Student: The target is the YjcQ protein: MNIKDQLRKNKFIKNNGAVIRAINLLRTDYVNLVDVTAALEPQIAENEALDSLNYLLEGGYIRLVKIRSEQAVECIGDDYTQLAGKLTAKGIQLVNGAIEDPCIDL

The starting nanobody, numbered sequentially along its chain, is: QVQLQESGGGLVQAGGSLRLSCAASAAISSDYAMGWYRQAPGKERAAAAAATSSGVSFAADSVKGRFTISRDNAKNTVYLQMNSLKPEDTAVYYCAAYDILDGASSYWGQGTQVTVSS

Computed backbone of the complex, before any changes:
């Protein structure tokens, strides 16, 4: 693995931590995903934040709903601006250190 | 070492307003979000509002439209303007600073009591 690939892997791992910490700011409420991506710019680009959001969703650390209907969704899809996220119990265990994920730097 | 000091709490009638201030003893890195958390009697501490250094703000649904967070980076201070107060807003309000990018240690104030009488 070359140095560029290693830097991308390290950035992804750090980004995952930053994204889950941003969602954890309101732990008990849903956070609009547009606010998550805006809060992390410019240090984390929008596409990088979306990549991390997808990882956290597939890992079971967050759940997503549509803002208007509060209907649960299983994927981010094409338009994340209509979505909000919240930590699952597994996500809370992760941020509290009860479990670990080698791809998340907390 | 940064210390956070809250002020502006007190007793207020329902429908009234209060403005909380939180001063940091030194400049806080732009990587930190700053916010207000509250703990009502018999309940867990919950976020009320938070803001990044770039001005992105977050607010709990229970306070949206009534509470406004603002941040003055030059003064190392964050404010919470609380309008249309209700008895259920009665709580100890804590100021906190969190490093959301790198996960460094957080800082917490000692808390200020807000009591809303009916």
């Amino acid at each position: 693995m070359n140095i560029k690939d290693q830097l991308r892997k390290n950035k992804f791992i750090k980004n995952n931590g930053a994204v889950i910490r941003a969602i954890n700011l309101l732990r008990t409420d849903y956070v609009n995903l547009v606010d998550v991506t805006a809060a992390l710019e410019p240090q984390i680009a929008e596409n990088e934040a979306l990549d991390s959001l997808n990882y956290l969703l597939e890992g079971g650390y967050i759940r997503l709903v549509k803002i208007r209907s509060e209907q649960a969704v299983e994927c981010i899809g094409d338009d994340y601006t209509q979505l909000a996220g919240k930590l699952t119990a597994k996500g809370i265990q992760l941020v509290n250190g009860a479990i670990e994920d080698p791809c998340i730097d907390l | 070492q940064v210390q956070l000091q809250e002020s502006g709490g007190g007793l207020v009638q329902a429908g009234g307003s209060l403005r909380l201030s939180c001063a940091a003893s030194a400049a806080i890195s732009s990587d930190y979000a700053m916010g207000w958390y509250r703990q009502a009697p018999g309940k867990e501490r919950a976020a009320a509002a938070a803001a990044t250094s770039s001005g992105v703000s977050f607010a709990a649904d229970s306070v949206k439209g009534r509470f406004t967070i603002s941040r003055d980076n030059a003064k190392n201070t964050v404010y919470l303007q609380m309008n249309s107060l209700k008895p259920e807003d009665t709580a100890v309000y804590y100021c906190a600073a969190y490093d959301i990018l790198d996960g460094a240690s957080s800082y917490w104030g000692q808390g200020t009591q807000v009591t809303v009488s009916s």

Tutor: All the structures and binding outcomes we discuss are computed predictions, not measurements.

Student: Is the binder replacement G103N expected to raise or lower affinity?

Tutor: It is expected to lower it sharply. G103, in CDR3, only grazes the target's R21, and with asparagine there the binder has no reliably predicted pose. No new contacts can be read, but the loop may need glycine's small size or backbone freedom. The starting design remains the parent, the one we build on.

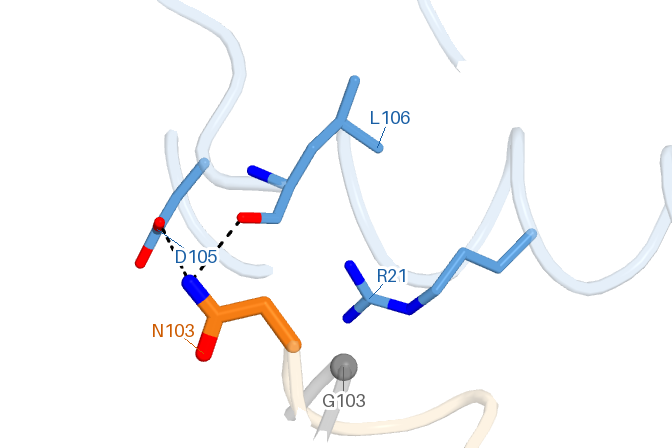
G103N near target R21, D105 and L106, with the old side chain gray, the new one orange and target residues blue. These views use one predicted model apiece and draw its polar contacts as dashes; the description keeps to bonds found in a majority of the models.

Student: Should I100T be avoided?

Tutor: Yes, predicted binding drops steeply. I100, in CDR3, lies against target R21, L25 and L40, and its backbone hydrogen-bonds to R21. With threonine, the binder's placement becomes uncertain. Threonine is branched like isoleucine but smaller and polar, which suggests that this spot needs hydrophobic surface.

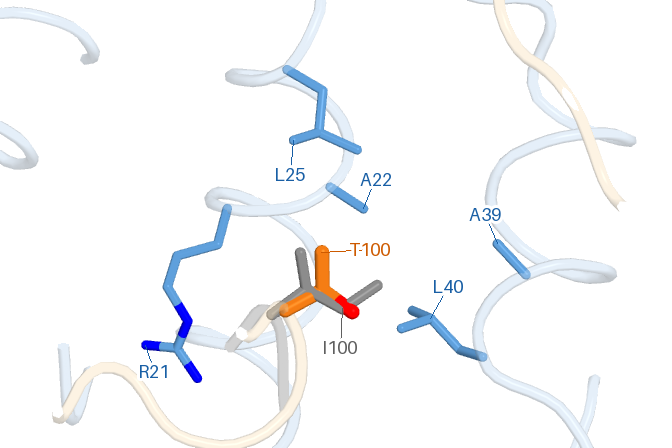
I100T with target R21, A22, L25, A39 and L40.

Student: Would T52I be worth keeping for binding?

Tutor: Not especially; modelled binding barely changes, so the parent stays. T52, in CDR2, rests on target A39, and isoleucine reaches L25 as well. Meanwhile the binder's I100 trades target L40 for A22. The hydrophobic contacts rearrange with no evident net benefit.

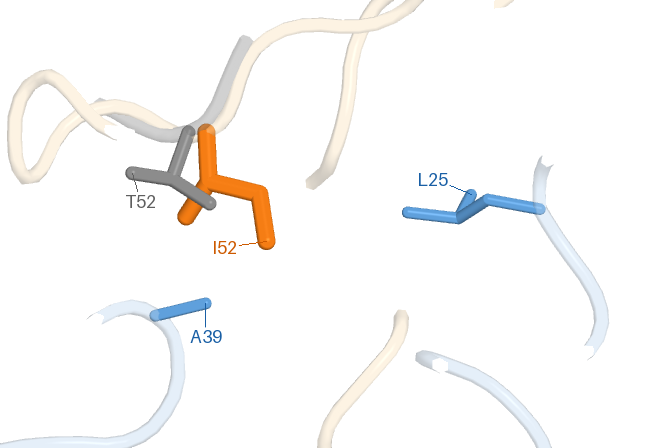
T52I beside target L25 and A39.

Student: Does binding survive S54N intact?

Tutor: Yes, and it is predicted to improve. S54, in CDR2, hardly reaches target A38. The longer asparagine hydrogen-bonds to the target backbone at A38, A39 and E41, and sits against A39. Backbone groups at the end of a helix often have bonding capacity to spare, which probably suits an amide. S54N joins the parent.

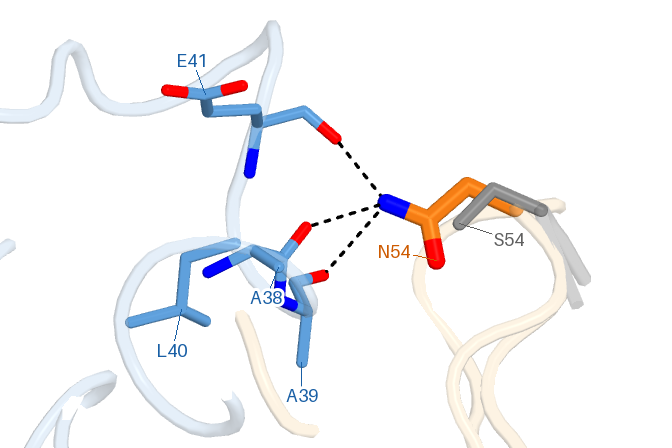
S54N with target A38, A39, L40 and E41.

Student: What is the expected binding outcome of I100L?

Tutor: Probably unchanged binding, so isoleucine stays. In this parent it touches target A22 and L25, whereas leucine touches R21, L25 and L40. Both keep the backbone hydrogen bond to R21. The patch seems to accept a differently branched hydrocarbon of the same size.

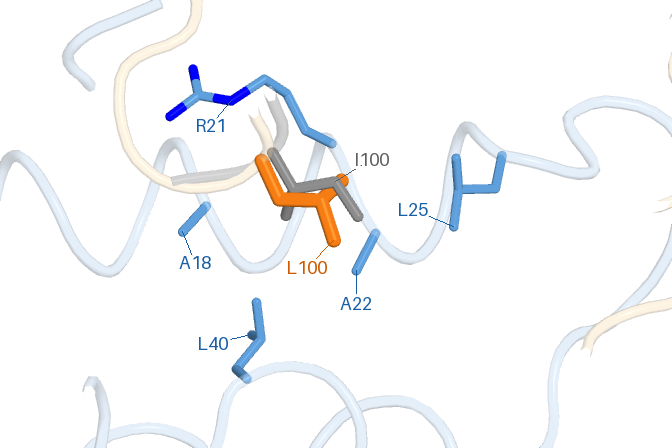
I100L among target A18, R21, A22, L25 and L40.

Student: Is G103L expected to enhance or reduce affinity?

Tutor: It is expected to reduce it greatly. Where glycine just brushes target R21, leucine meets D105 and L106 at the target's C-terminus, and the binder's L101 loses its backbone hydrogen bond to R21. Taken with G103N, this suggests that a sizeable side chain here, polar or not, disturbs how CDR3 sits.

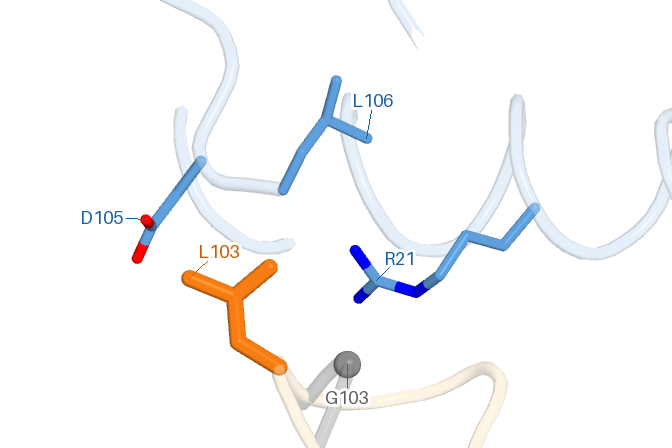
G103L with target R21, D105 and L106.

Student: Should S30T be avoided?

Tutor: Not necessarily; it is predicted to be neutral, and the parent keeps serine. Neither residue makes a lasting target contact from this CDR1 position, so the added methyl group presumably has nothing to act on.

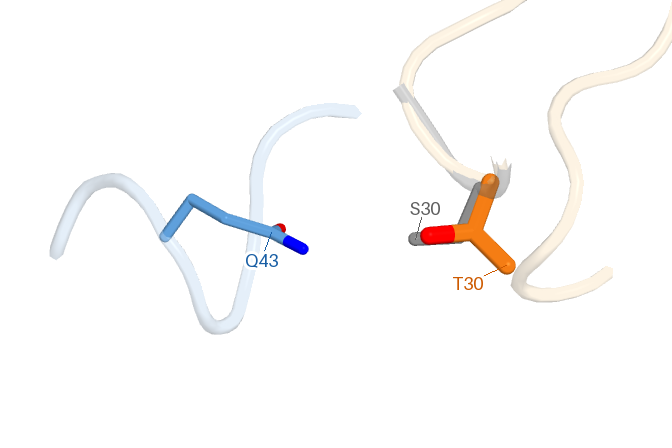
S30T with target Q43.

Student: If A33F were adopted, would it be worth keeping?

Tutor: No, computed binding declines. A33, in CDR1, touches target L25, and phenylalanine adds A39, while binder D31 gains a hydrogen bond to target Q43. But the binder's Y37 and N54 lose their hydrogen bonds to the target backbone at L25 and A39 respectively, and binder A47 leaves target L26. The bulky ring may shift the binder on the surface.

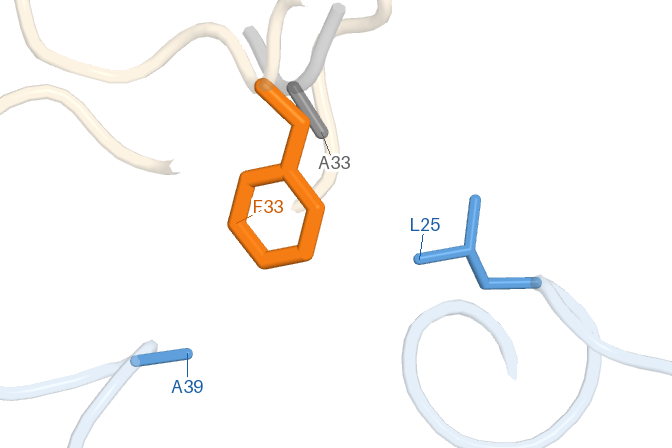
A33F beside target L25 and A39.

Student: Does binding survive F58Y intact?

Tutor: No, it weakens in the prediction. F58, in CDR2, covers target L25, L26, V31, D35 and A39. Tyrosine holds on to L25, L26 and V31 but gives up D35 and A39. Its only addition is a hydroxyl, which is probably hard to accommodate in this largely hydrophobic site.

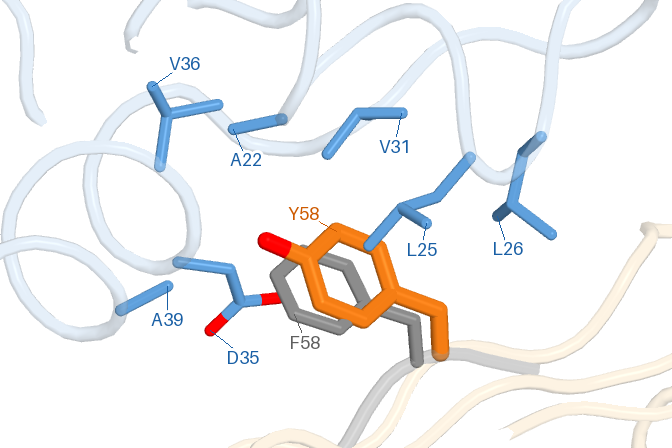
F58Y among target residues including L25, L26, V31, D35 and A39.

Student: What should we expect from A33L?

Tutor: Probably unchanged binding, so alanine stays. Both residues contact target L25. As with phenylalanine, binder Y37, A47 and N54 lose their links to target L25, L26 and A39, and binder D31 bonds to target Q43. Here binder Y98 also settles against target R21. That may compensate, though the contacts do not clearly explain why leucine is tolerated and phenylalanine is not.

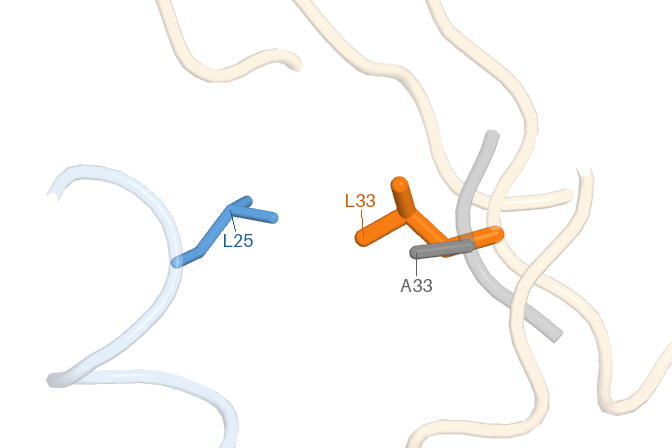
A33L next to target L25.

Student: Is D102E expected to be affinity-enhancing or affinity-reducing?

Tutor: It is expected to be enhancing, and it joins S54N in the parent. Aspartate and glutamate both form a salt bridge from CDR3 to target K14, so the contacts alone do not account for the gain. Glutamate's extra methylene may let the charges pair with less strain on the loop.

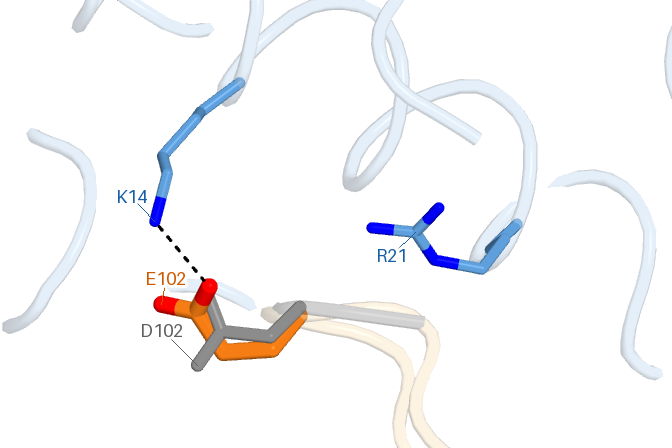
D102E with target K14 and R21.

Student: Is Y98R a replacement to avoid?

Tutor: Not necessarily; modelled binding is about the same, and it is not carried forward. In this parent Y98, in CDR3, has no consistent target contact. Arginine leans on target L25, but binder D99 loses its backbone hydrogen bond to target R21. The gain and the loss may cancel.

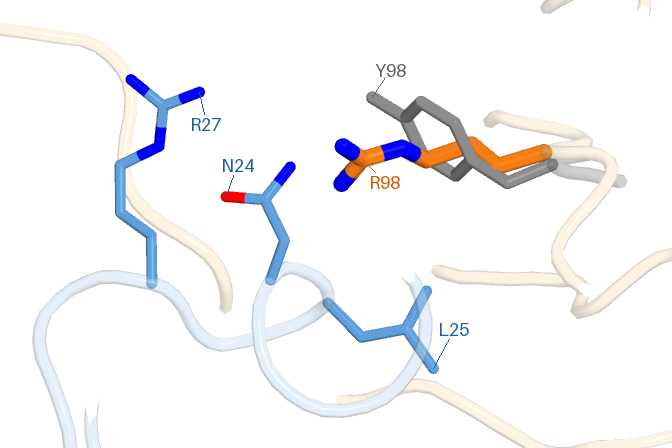
Y98R near target N24, L25 and R27.

Student: Would F58M be worth adopting?

Tutor: Yes, predicted binding improves, and it enters the parent. Methionine retains the ring's contacts with target L25, L26, V31 and D35, though not A39. Elsewhere, binder Y37 now meets target R27 and binder I100 meets target A22. A flexible hydrophobic chain may fit this site while letting its neighbours settle closer. Tyrosine also loses A39, so that contact alone seems not to decide the outcome.

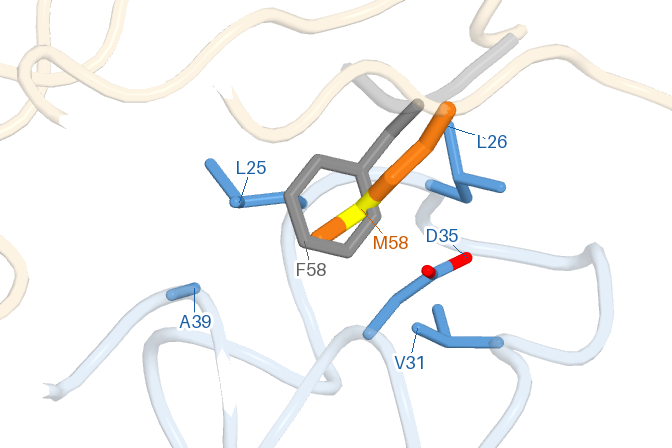
F58M among target L25, L26, V31, D35 and A39.

Student: Does binding come through I100Q intact?

Tutor: No, it is predicted to weaken severely. Isoleucine now nestles against target R21, A22, L25 and L40. Glutamine keeps the backbone hydrogen bond to R21 but none of that packing. As in the threonine trial, a polar side chain appears to be a poor match for this patch.

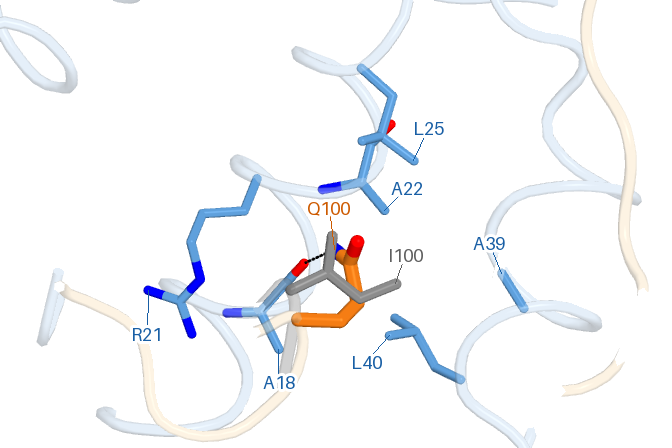
I100Q with target A18, R21, A22, L25, A39 and L40.

Student: What is the expected outcome of S57T?

Tutor: Probably no change in binding, so serine remains. Either residue only skims target D35 from CDR2. Binder L101 picks up a contact with target I44, without a discernible benefit.

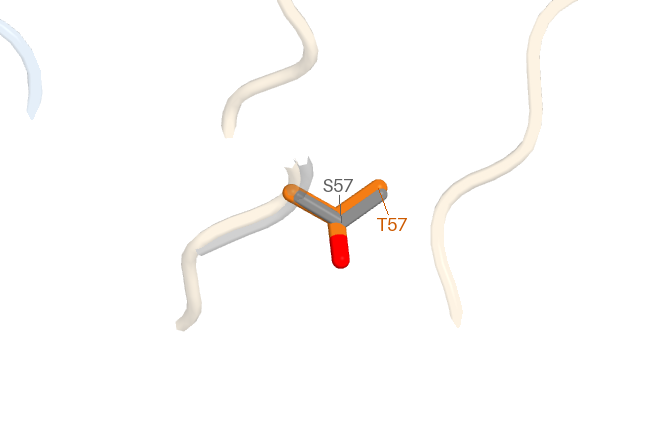
S57T, with no target residue close enough to be drawn.

Student: Is I100F expected to strengthen or weaken binding?

Tutor: It is expected to weaken it. Phenylalanine preserves the backbone hydrogen bond to target R21 and the packing against R21, A22 and L40, but exchanges L25 for A39. Staying hydrophobic may be why it costs less than glutamine, while the broad, rigid ring seems to fit less well than isoleucine.

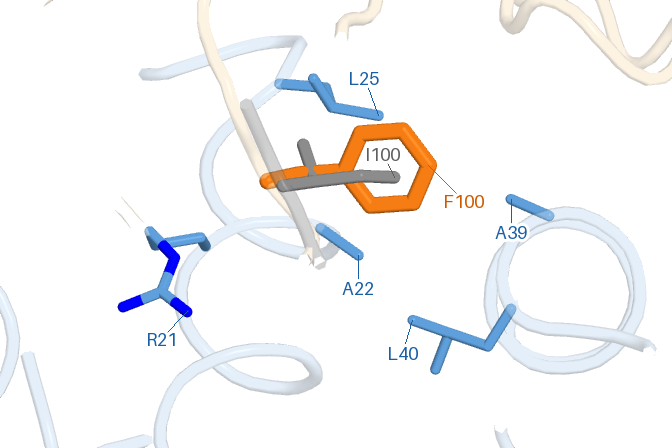
I100F among target R21, A22, L25, A39 and L40.

Student: Should L101E be avoided?

Tutor: Yes, computed binding falls a long way. L101, in CDR3, rests on target Q43 and hydrogen-bonds through its backbone to R21. Glutamate loses both and forms a salt bridge with R21 instead. Opposite charges attract, but this pairing apparently cannot make up for the loop's original hold.

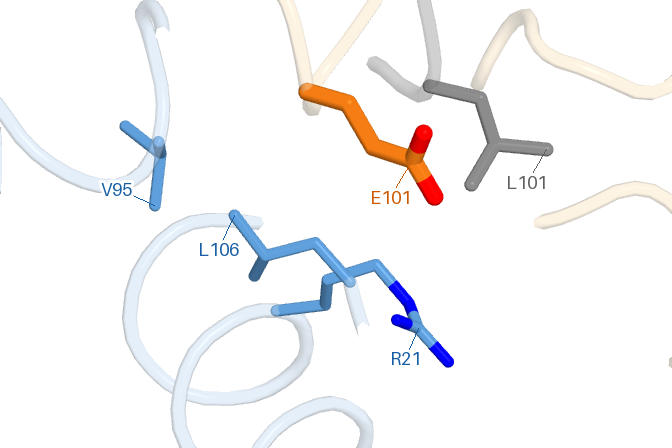
L101E with target R21, V95 and L106, the old binder laid onto the new pose.

Student: If I100V were adopted, would it help binding?

Tutor: Not especially; predicted binding hardly moves, and the parent keeps isoleucine. Valine maintains the backbone bond to target R21 and the contacts with R21, A22 and L25, but falls short of L40, while binder A60 gains a contact with target D29. Valine has nearly the shape of threonine, so their very different outcomes point to polarity as threonine's problem.

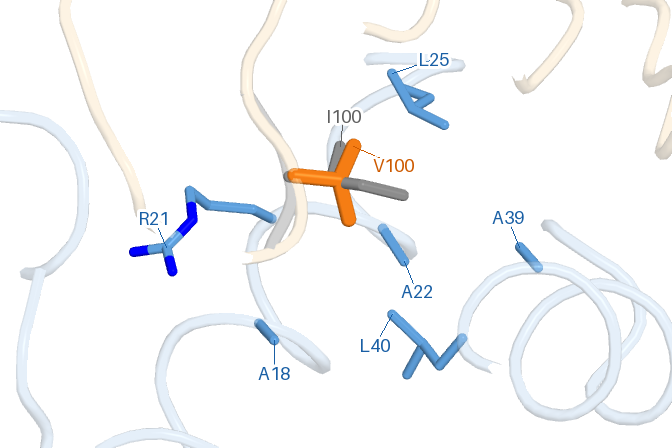
I100V with target A18, R21, A22, L25, A39 and L40.

Student: Does binding survive I100H intact?

Tutor: No, modelled binding is far weaker. Histidine still touches target R21, keeps the backbone bond to it, and adds a hydrogen bond to the backbone of A39. However, it loses A22, L25 and L40. The new polar bond seems a poor exchange for that hydrophobic packing.

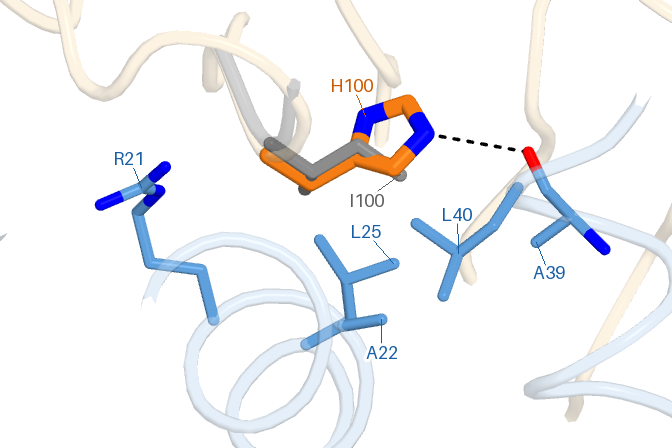
I100H among target R21, A22, L25, A39 and L40.

Student: Which design comes out best overall?

Tutor: The one carrying S54N/F58M/D102E. It is predicted to bind far better than the starting nanobody, with a confidently modelled interface. Its sequence is: QVQLQESGGGLVQAGGSLRLSCAASAAISSDYAMGWYRQAPGKERAAAAAATSNGVSMAADSVKGRFTISRDNAKNTVYLQMNSLKPEDTAVYYCAAYDILEGASSYWGQGTQVTVSS

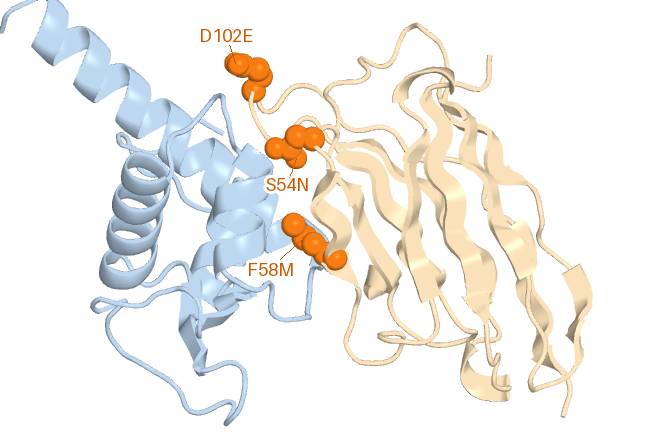
The whole final complex, with the target pale blue, the binder pale orange and the side chains of S54N/F58M/D102E as orange spheres.

Student: So what does this target want from a binder?

Tutor: The predictions favor well-fitted hydrophobic side chains around target L25, supported by specific polar contacts. Binder position 100 suits a medium aliphatic residue, whether isoleucine, leucine or valine. At 58, flexible methionine does best of those tried against target L25, L26, V31 and D35. Asparagine at 54 bonds to the target backbone at A38, A39 and E41, and glutamate at 102 pairs with target K14. The backbone of binder residues 99 to 101 holds target R21, an arrangement that seems best served by leucine at 101 and glycine at 103.

The predictions disfavor polar or aromatic residues at binder position 100, glutamate at 101, asparagine or leucine at 103, tyrosine at 58 and phenylalanine at 33. They are indifferent to the conservative replacements at 30 and 57, which contribute little contact. Above all, they favor preserving the hydrophobic packing and the backbone hold on target R21 over gaining a new contact at their expense.